The target is a Bacterial toxin 50 domain-containing protein from Peptoniphilaceae, or possibly one domain of it: MPKSLSAFQKLKYENIEEYEKLKDHVFIQNNFNKGIWKDKVNFDKQKRHMQSTAGENKSYFYDDIDIEKLYNDYKMTGRIEKDRKGNRKSTEKITLNEKKELGIDFYTNRSINAITIHYGKTGVHLVPTFFDTGE

The starting design is an 88-residue minibinder: MSVYQQLAEIMEEVFKILDKSEKVELSGPKDKKAYIKFLKKQLRKVEKLIKKTKKLDKKYDMVQIKKALRFAQKLAQYLRNLIKKEEQ

This is the structural model for those sequences.
Amino acid sequence: MPKSLSAFQKLKYENIEEYEKLKDHVFIQNNFNKGIWKDKVNFDKQKRHMQSTAGENKSYFYDDIDIEKLYNDYKMTGRIEKDRKGNRKSTEKITLNEKKELGIDFYTNRSINAITIHYGKTGVHLVPTFFDTGE
Amino acid sequence: MSVYQQLAEIMEEVFKILDKSEKVELSGPKDKKAYIKFLKKQLRKVEKLIKKTKKLDKKYDMVQIKKALRFAQKLAQYLRNLIKKEEQ
Repeated sequence: MPKSLSAFQKLKYENIEEYEKLKDHVFIQNNFNKGIWKDKVNFDKQKRHMQSTAGENKSYFYDDIDIEKLYNDYKMTGRIEKDRKGNRKSTEKITLNEKKELGIDFYTNRSINAITIHYGKTGVHLVPTFFDTGE
Repeated sequence: MSVYQQLAEIMEEVFKILDKSEKVELSGPKDKKAYIKFLKKQLRKVEKLIKKTKKLDKKYDMVQIKKALRFAQKLAQYLRNLIKKEEQ
């Protein structure tokens, strides 16, 4: 018998980042498989975050950005957000690694470097953001 | 079935094996022979899942597959080590 942690608890803790990312990605795919979420961009919602159709005082992607490609390239590469009880929400935070500029974060007036993917029954949409890394 | 669906199904089973094995270990099994038999059954299940994951790895060059494979292989190794310890 283990003294302080089981062998299997040790496996999880020694590989915690990989374990949690794998759990998050399985969670996302299972919601697609069950039909709870639709694995397709919902452009009616997405237009709220596009340059020409975003309202004033909002972060946006430039109109020429291929949102479907961006979604398919980055989905299930980040972390699902958790509520205060530790339950998984329907949003995935992702740091981008793109060479070209993708849009503007309204609050910092800087080029976006991250997105949040919002998963839902009618499809997904991408919300642009900026994570300050001291730059 | 997409590669993402296949990988998620594999990893869901890997996590089920991990959770069940942890639960049994924490229950303090009294019958050592039955416990070893249980662990060997879980190991065989993980080895089958590793084989499925290796097939995906041959078809697709994806980091997600490689990370899933590595995690499943680590689980198999923990099971082998525990079986060896219990057989001593």

The site is a mostly helical stretch of the target, with a hydrophobic strip running from Phe8 and Leu11 through Tyr19 and Leu22 to Val26. Polar residues line its edges, and the loop carrying Met76 lies near the Val26 end. The binder lays helices 1 and 3 along this strip.

All structures and outcomes here are computed predictions, not measurements. Each design makes one or two replacements in the template, the best binder so far, and is compared with it.

## Design 1: Ser21Ala

What does Ser21Ala do in the binder's helix 1?

Prediction: Computed binding holds about level. Serine and alanine both rest against target Phe8, so the hydroxyl seems to contribute little. The template keeps serine.

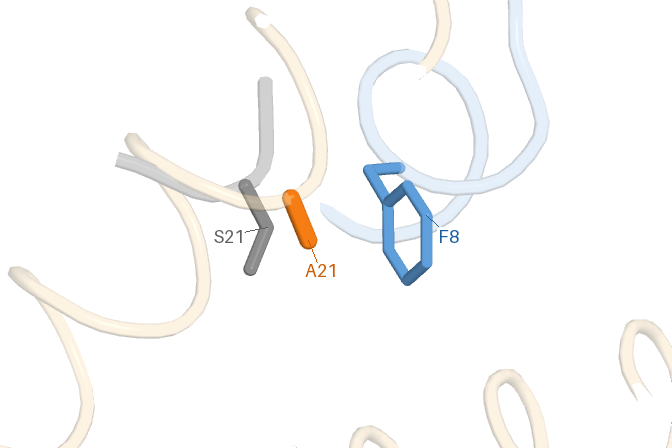
Ser21Ala beside target Phe8, with the old side chain gray, the new one orange and target residues blue. These views use one predicted model apiece and draw its polar contacts as dashes; the discussion ignores those that don't recur across predictions.

## Design 2: Tyr78Val

How does helix 3 take the smaller side chain of Tyr78Val?

Prediction: Computed binding goes up, and this becomes the template. Tyrosine lies against target Ala7, Lys10 and Leu11 and hydrogen-bonds to Glu14, whereas valine meets Ala7 and Phe8. Farther away, binder Tyr4 gains a backbone hydrogen bond to target His25. A compact hydrophobic residue may let the whole binder seat better.

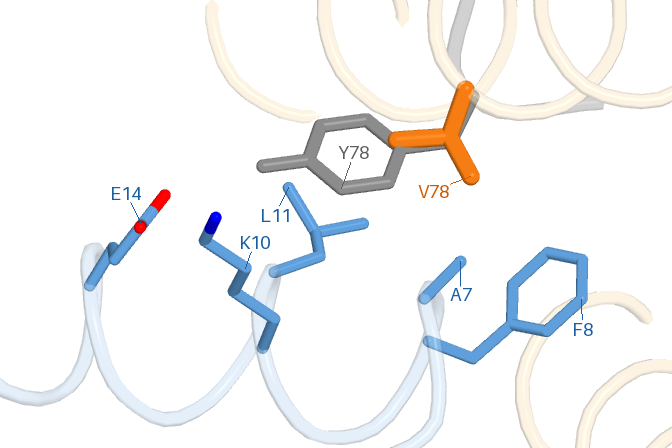
Tyr78Val among target Ala7, Phe8, Lys10, Leu11 and Glu14.

## Design 3: Gln5Phe and Glu12Lys

What if helix 1 carries both Gln5Phe and Glu12Lys?

Prediction: The pair sends computed binding down. Binder Gln5 rests on target Gln29, while phenylalanine only grazes Val26. The new lysine trades glutamate's contacts with target Val26 and Asn30 for Tyr19, and the binder shifts. Either replacement could be responsible.

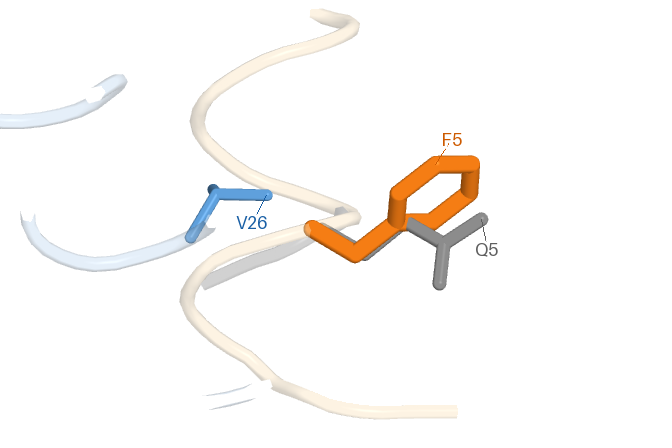
Gln5Phe near target Val26, with the old binder overlaid on the new pose.

## Design 4: Lys74Val and Val78Arg

What comes of moving a positive charge along helix 3 with Lys74Val and Val78Arg?

Prediction: Computed binding goes down. Arginine forms a salt bridge with target Glu14, but position 74 loses its hydrogen bond to target Asn15, and binder Tyr4 leaves target His25. The new charge pair apparently cannot cover the losses.

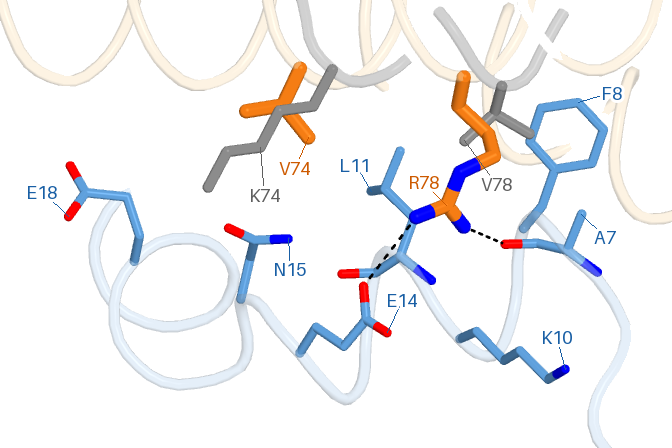
Val78Arg and Lys74Val with target residues including Ala7, Leu11, Glu14 and Asn15.

## Design 5: Ser21Leu and Leu82Glu

How do Ser21Leu in helix 1 and Leu82Glu in helix 3 fare together?

Prediction: They take computed binding down. Both positions still meet target Phe8, and position 82 keeps Ala7 too. A charge against this nonpolar patch may be costly, or the larger leucine may crowd it.

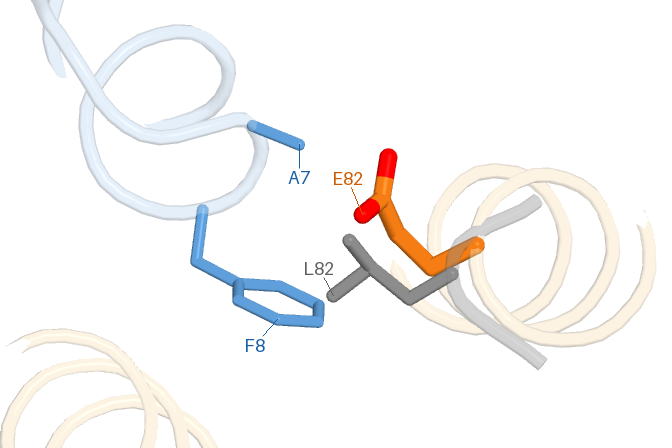
Leu82Glu beside target Ala7 and Phe8.

## Design 6: Glu12Leu and Lys67His

What about Glu12Leu in helix 1 with Lys67His in helix 3?

Prediction: Computed binding is about unchanged, and the template stays. Leucine gives up the hydrogen bond to target Asn30 and only brushes Val26. Histidine removes a positive charge near target Lys21 and meets Glu18. A loss and a gain may be cancelling.

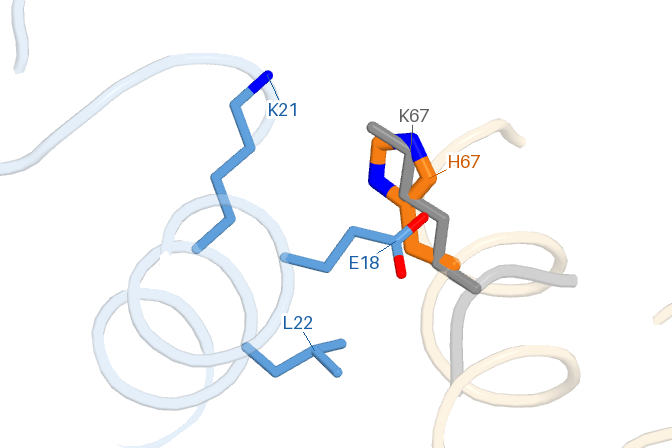
Lys67His near target Glu18, Lys21 and Leu22.

## Design 7: Phe71Asn

What happens when Phe71Asn puts a small polar group in helix 3?

Prediction: Computed binding goes down sharply. The phenyl ring spans target Leu11, Asn15, Tyr19 and Leu22. Asparagine keeps only Asn15, with a hydrogen bond, and the binder moves. That bond seems a poor substitute for covering the middle of the hydrophobic strip.

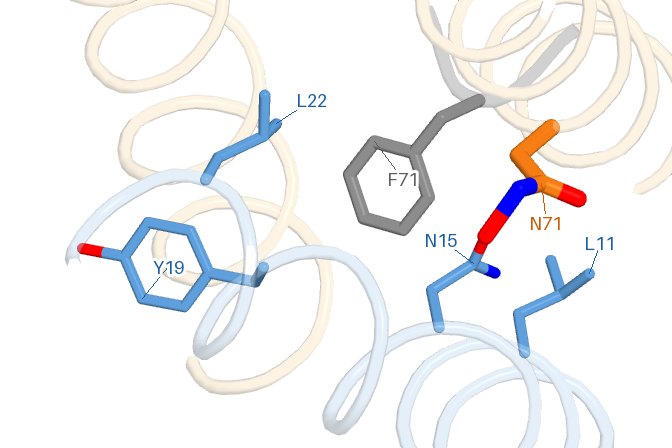
Phe71Asn among target Leu11, Asn15, Tyr19 and Leu22.

## Design 8: Phe15Ser and Leu79Val

What follows from shrinking a side chain on each helix with Phe15Ser and Leu79Val?

Prediction: Computed binding goes a long way down. Binder Phe15 covers target Tyr19, Leu22, Lys23 and Val26, while serine hardly reaches Tyr19 and Lys23. Position 79 keeps its contact with target Phe8, so the missing ring is the likelier cause, though it is not isolated here.

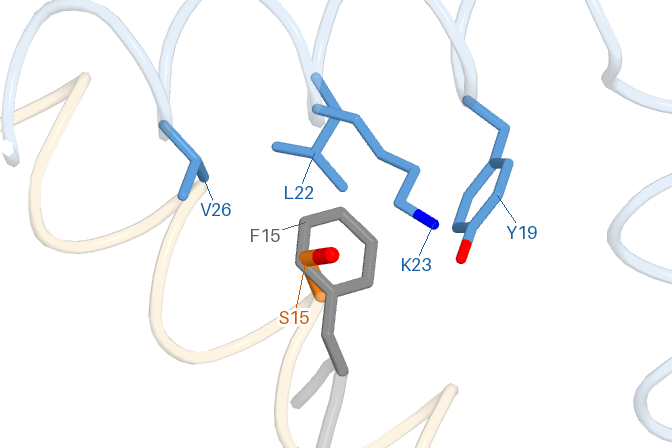
Phe15Ser facing target Tyr19, Leu22, Lys23 and Val26.

## Design 9: Glu22Ile and Lys74Trp

What if Glu22Ile and Lys74Trp turn a charged residue on each helix hydrophobic?

Prediction: Together they drive computed binding far down. Isoleucine stays against target Phe8 and Gln9, but lacks glutamate's hydrogen bond to Gln9 and salt bridge with Lys12. Tryptophan keeps target Leu11 and loses Asn15. These edge residues appear to need polar partners.

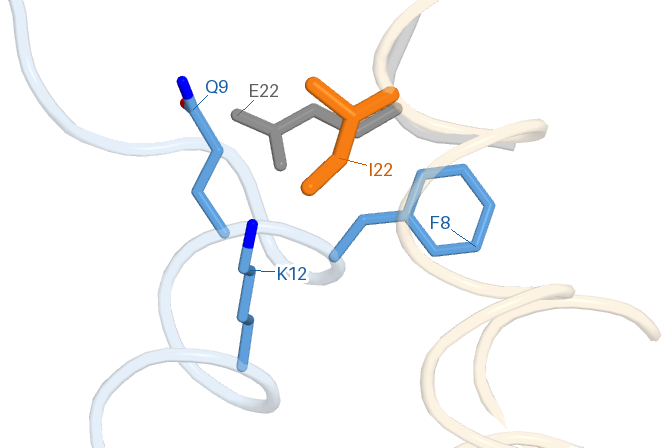
Glu22Ile by target Phe8, Gln9 and Lys12, with the old binder overlaid on the new pose.

## Design 10: Leu7Ile and Ser21Val

How does helix 1 respond to Leu7Ile and Ser21Val?

Prediction: Computed binding moves down. Position 7 loses its faint touch on target His25, valine keeps serine's contact with Phe8, and binder Leu82 leaves target Ala7. These small changes explain little, although both new residues branch at the beta carbon, which helices tend to disfavor.

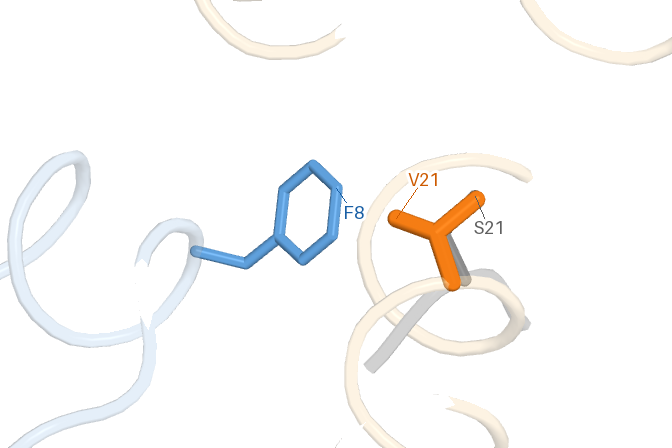
Ser21Val next to target Phe8.

## Design 11: Leu18Trp and Ala68Met

What does added bulk do, with Leu18Trp in helix 1 and Ala68Met in helix 3?

Prediction: Computed binding goes down steeply. Tryptophan retains leucine's target partners Phe8, Lys12 and Tyr19, adding Leu11 and a hydrogen bond to the Phe8 backbone. Yet binder Glu22 loses its salt bridge, and methionine finds no lasting target contact. The bulk may disturb neighboring interactions.

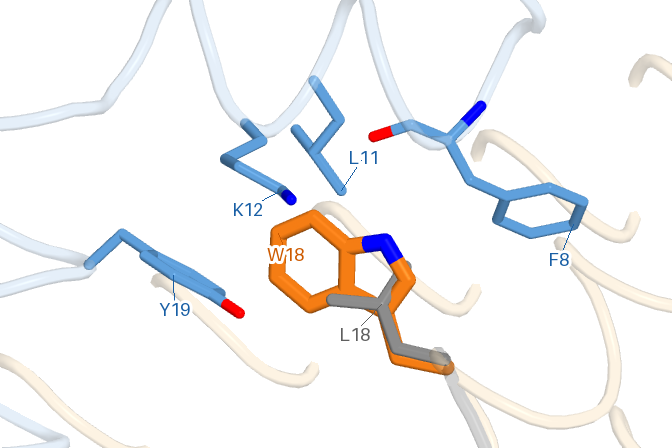
Leu18Trp among target Phe8, Leu11, Lys12 and Tyr19.

## Design 12: Gln64Asp and Ala68Trp

Where do Gln64Asp and Ala68Trp, both in helix 3, lead?

Prediction: They bring computed binding far down. Aspartate loses glutamine's light contacts around the target's Met76 loop, while tryptophan presses on target Leu22 and Val26. Binder Tyr4 comes away from that loop, perhaps because the large ring props the helices off the surface.

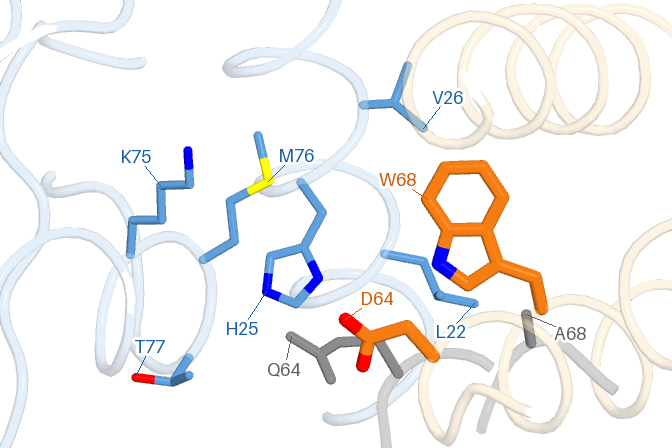
Ala68Trp and Gln64Asp with target Leu22, His25, Val26, Lys75, Met76 and Thr77.

## Design 13: Gln5Leu

What does Gln5Leu do alone, near the start of helix 1?

Prediction: Computed binding goes down. Leucine loses target Gln29 and merely skims Val26. The binder shifts, and its Ala8 leaves Gln29 as well. Glutamine's amide probably helps position this end on a polar part of the target.

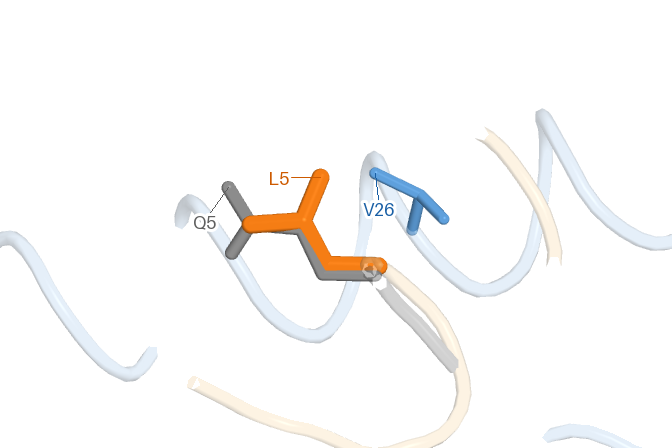
Gln5Leu near target Val26, with the old binder overlaid on the new pose.

## Design 14: Glu12His

How does Glu12His in helix 1 fare by itself?

Prediction: This replacement takes computed binding down. Histidine keeps target Val26 but lacks the hydrogen bond to Asn30. That suggests the bond is useful, and that Lys67His may have offset its loss in design 6.

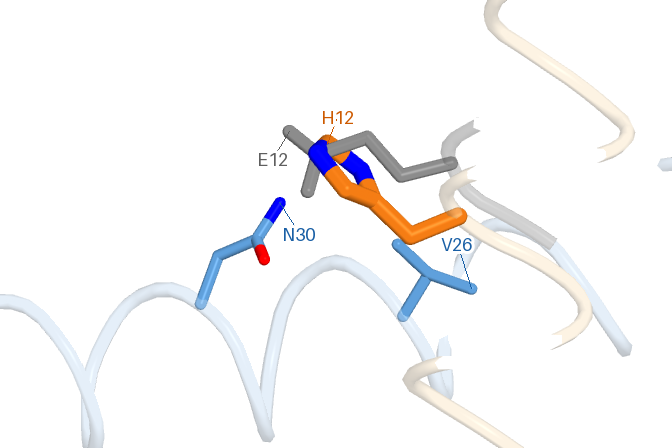
Glu12His beside target Val26 and Asn30.

## Design 15: Phe15Tyr

What difference does the added hydroxyl of Phe15Tyr make in helix 1?

Prediction: Computed binding goes down by a wide margin. The binder shifts, and the ring leaves target Leu22, Lys23 and Val26 to hydrogen-bond with the backbone of Lys12 and Ile16. The original hydrophobic seat seems unable to accommodate a hydroxyl.

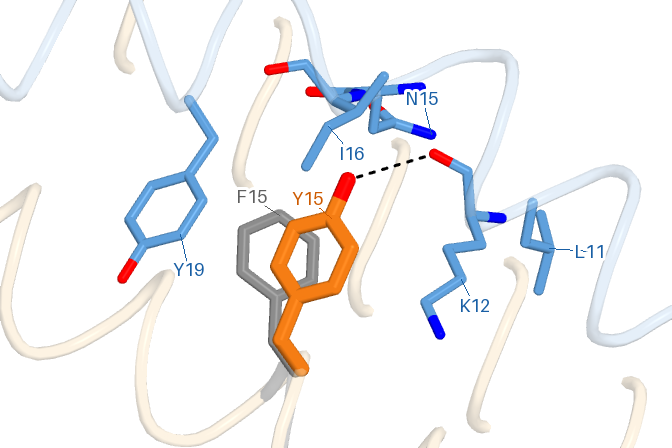
Phe15Tyr with target Leu11, Lys12, Asn15, Ile16 and Tyr19, the old binder overlaid on the new pose.

## Design 16: Gln5Glu and Ala8Val

What about Gln5Glu and Ala8Val, a turn apart in helix 1?

Prediction: Computed binding goes down heavily. Glutamate has only a loose hold on target Gln29. Valine keeps alanine's contact with Gln29 and adds Val26, which binder Phe15 loses. Either the new charge or crowding could be responsible.

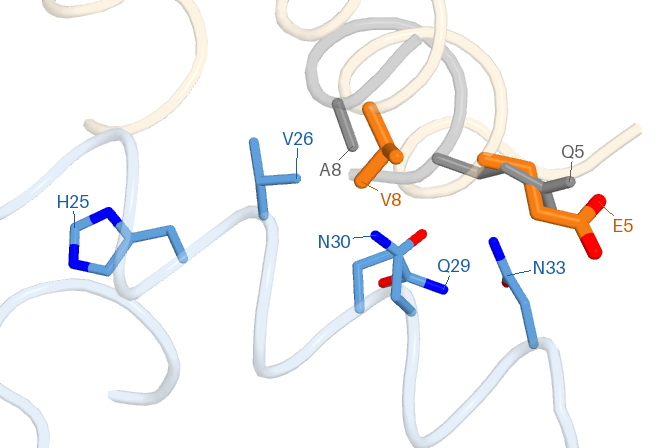
Ala8Val and Gln5Glu facing target His25, Val26, Gln29, Asn30 and Asn33.

## Design 17: Gln64Ser and Lys67Arg

How does helix 3 respond to Gln64Ser with Lys67Arg?

Prediction: Computed binding goes up, and both join Val78 in the template. Serine keeps most of glutamine's light contacts. Arginine, like lysine, sits near the positive charge of target Lys21, but it also lies against Glu18, Lys21 and Leu22. Binder Tyr4 gains a hydrogen bond to the backbone of target Asn72. The added packing plausibly helps, though neither replacement is tested alone.

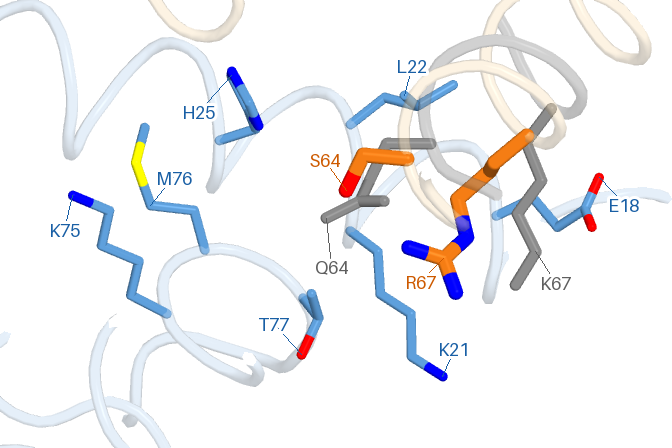
Lys67Arg and Gln64Ser with target residues including Glu18, Lys21, Leu22, His25 and Met76.

## Design 18: Gln5Phe and Phe15His

What do Gln5Phe and Phe15His do to helix 1 of this template?

Prediction: They push computed binding far down. Phenylalanine at position 5 meets target Val26 and Asn30 but forfeits hydrogen bonds to Gln29 and Asn33. Histidine keeps target Tyr19 and bonds to Asn15, leaving Leu22 and Lys23. Both losses echo earlier designs, so both may contribute.

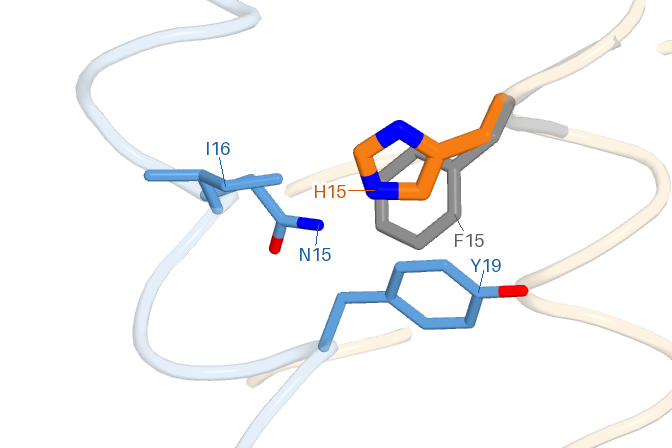
Phe15His by target Asn15, Ile16 and Tyr19, with the old binder overlaid on the new pose.

## Design 19: Met11Ile

What if Met11Ile exchanges one hydrophobic residue for another in helix 1?

Prediction: Computed binding stays roughly where it is, so the template keeps methionine. Isoleucine holds target Leu22 and adds His25 and Val26, while binder Ala8 loses Val26. The contact may simply be redistributed.

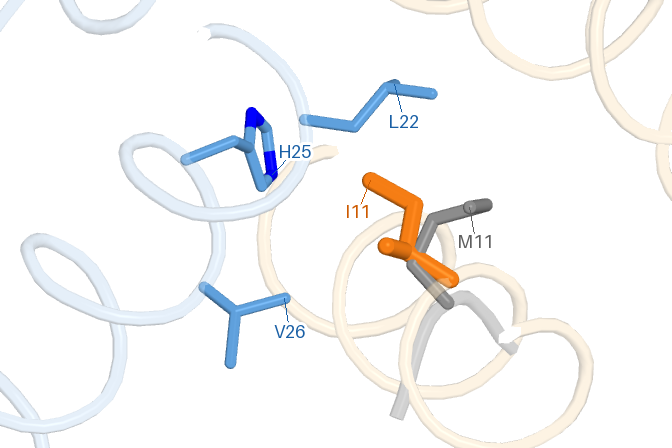
Met11Ile against target Leu22, His25 and Val26.

## What this target wants

The best binder is design 17, carrying Gln64Ser, Lys67Arg and Tyr78Val. Its computed binding is far above the start's, and its interface is predicted with confidence.

Its sequence is: MSVYQQLAEIMEEVFKILDKSEKVELSGPKDKKAYIKFLKKQLRKVEKLIKKTKKLDKKYDMVSIKRALRFAQKLAQVLRNLIKKEEQ

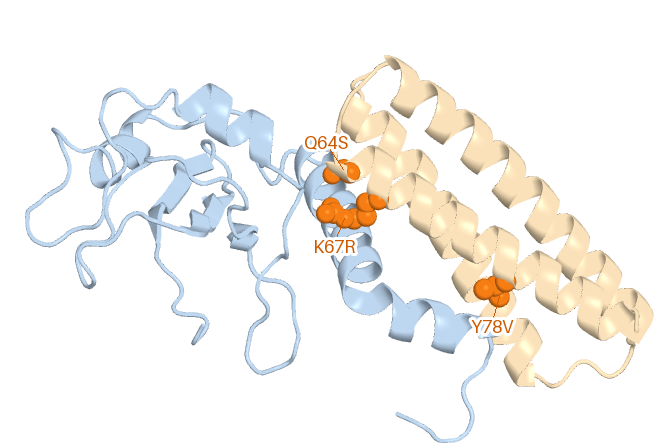
The final complex, with the target pale blue, the binder pale orange and side chains that differ from the start as orange spheres.

The predictions favor a hydrophobic center, with binder Phe15 and Phe71 covering target Tyr19 and Leu22. Around target Phe8, they favor binder leucines at 18, 75, 79 and 82, a compact valine at 78 and a small residue at 21. At the other end, binder Tyr4 meets target His25 and the Met76 loop, though it is never varied.

Along the edges, they favor matched polar partners: binder Gln5 for target Gln29 and Asn33, binder Glu12 for target Asn30, binder Glu22 for target Gln9 and Lys12, and binder Lys74 for target Asn15. Arginine at 67 is favored together with serine at 64.

The predictions weigh against polar groups at 15 or 71 and hydrophobic residues at 5. Extra bulk at 8, 18 or 68 and charge at 78 or 82 also look best avoided, although that evidence, like the case for Glu22 and Lys74, comes only from paired replacements.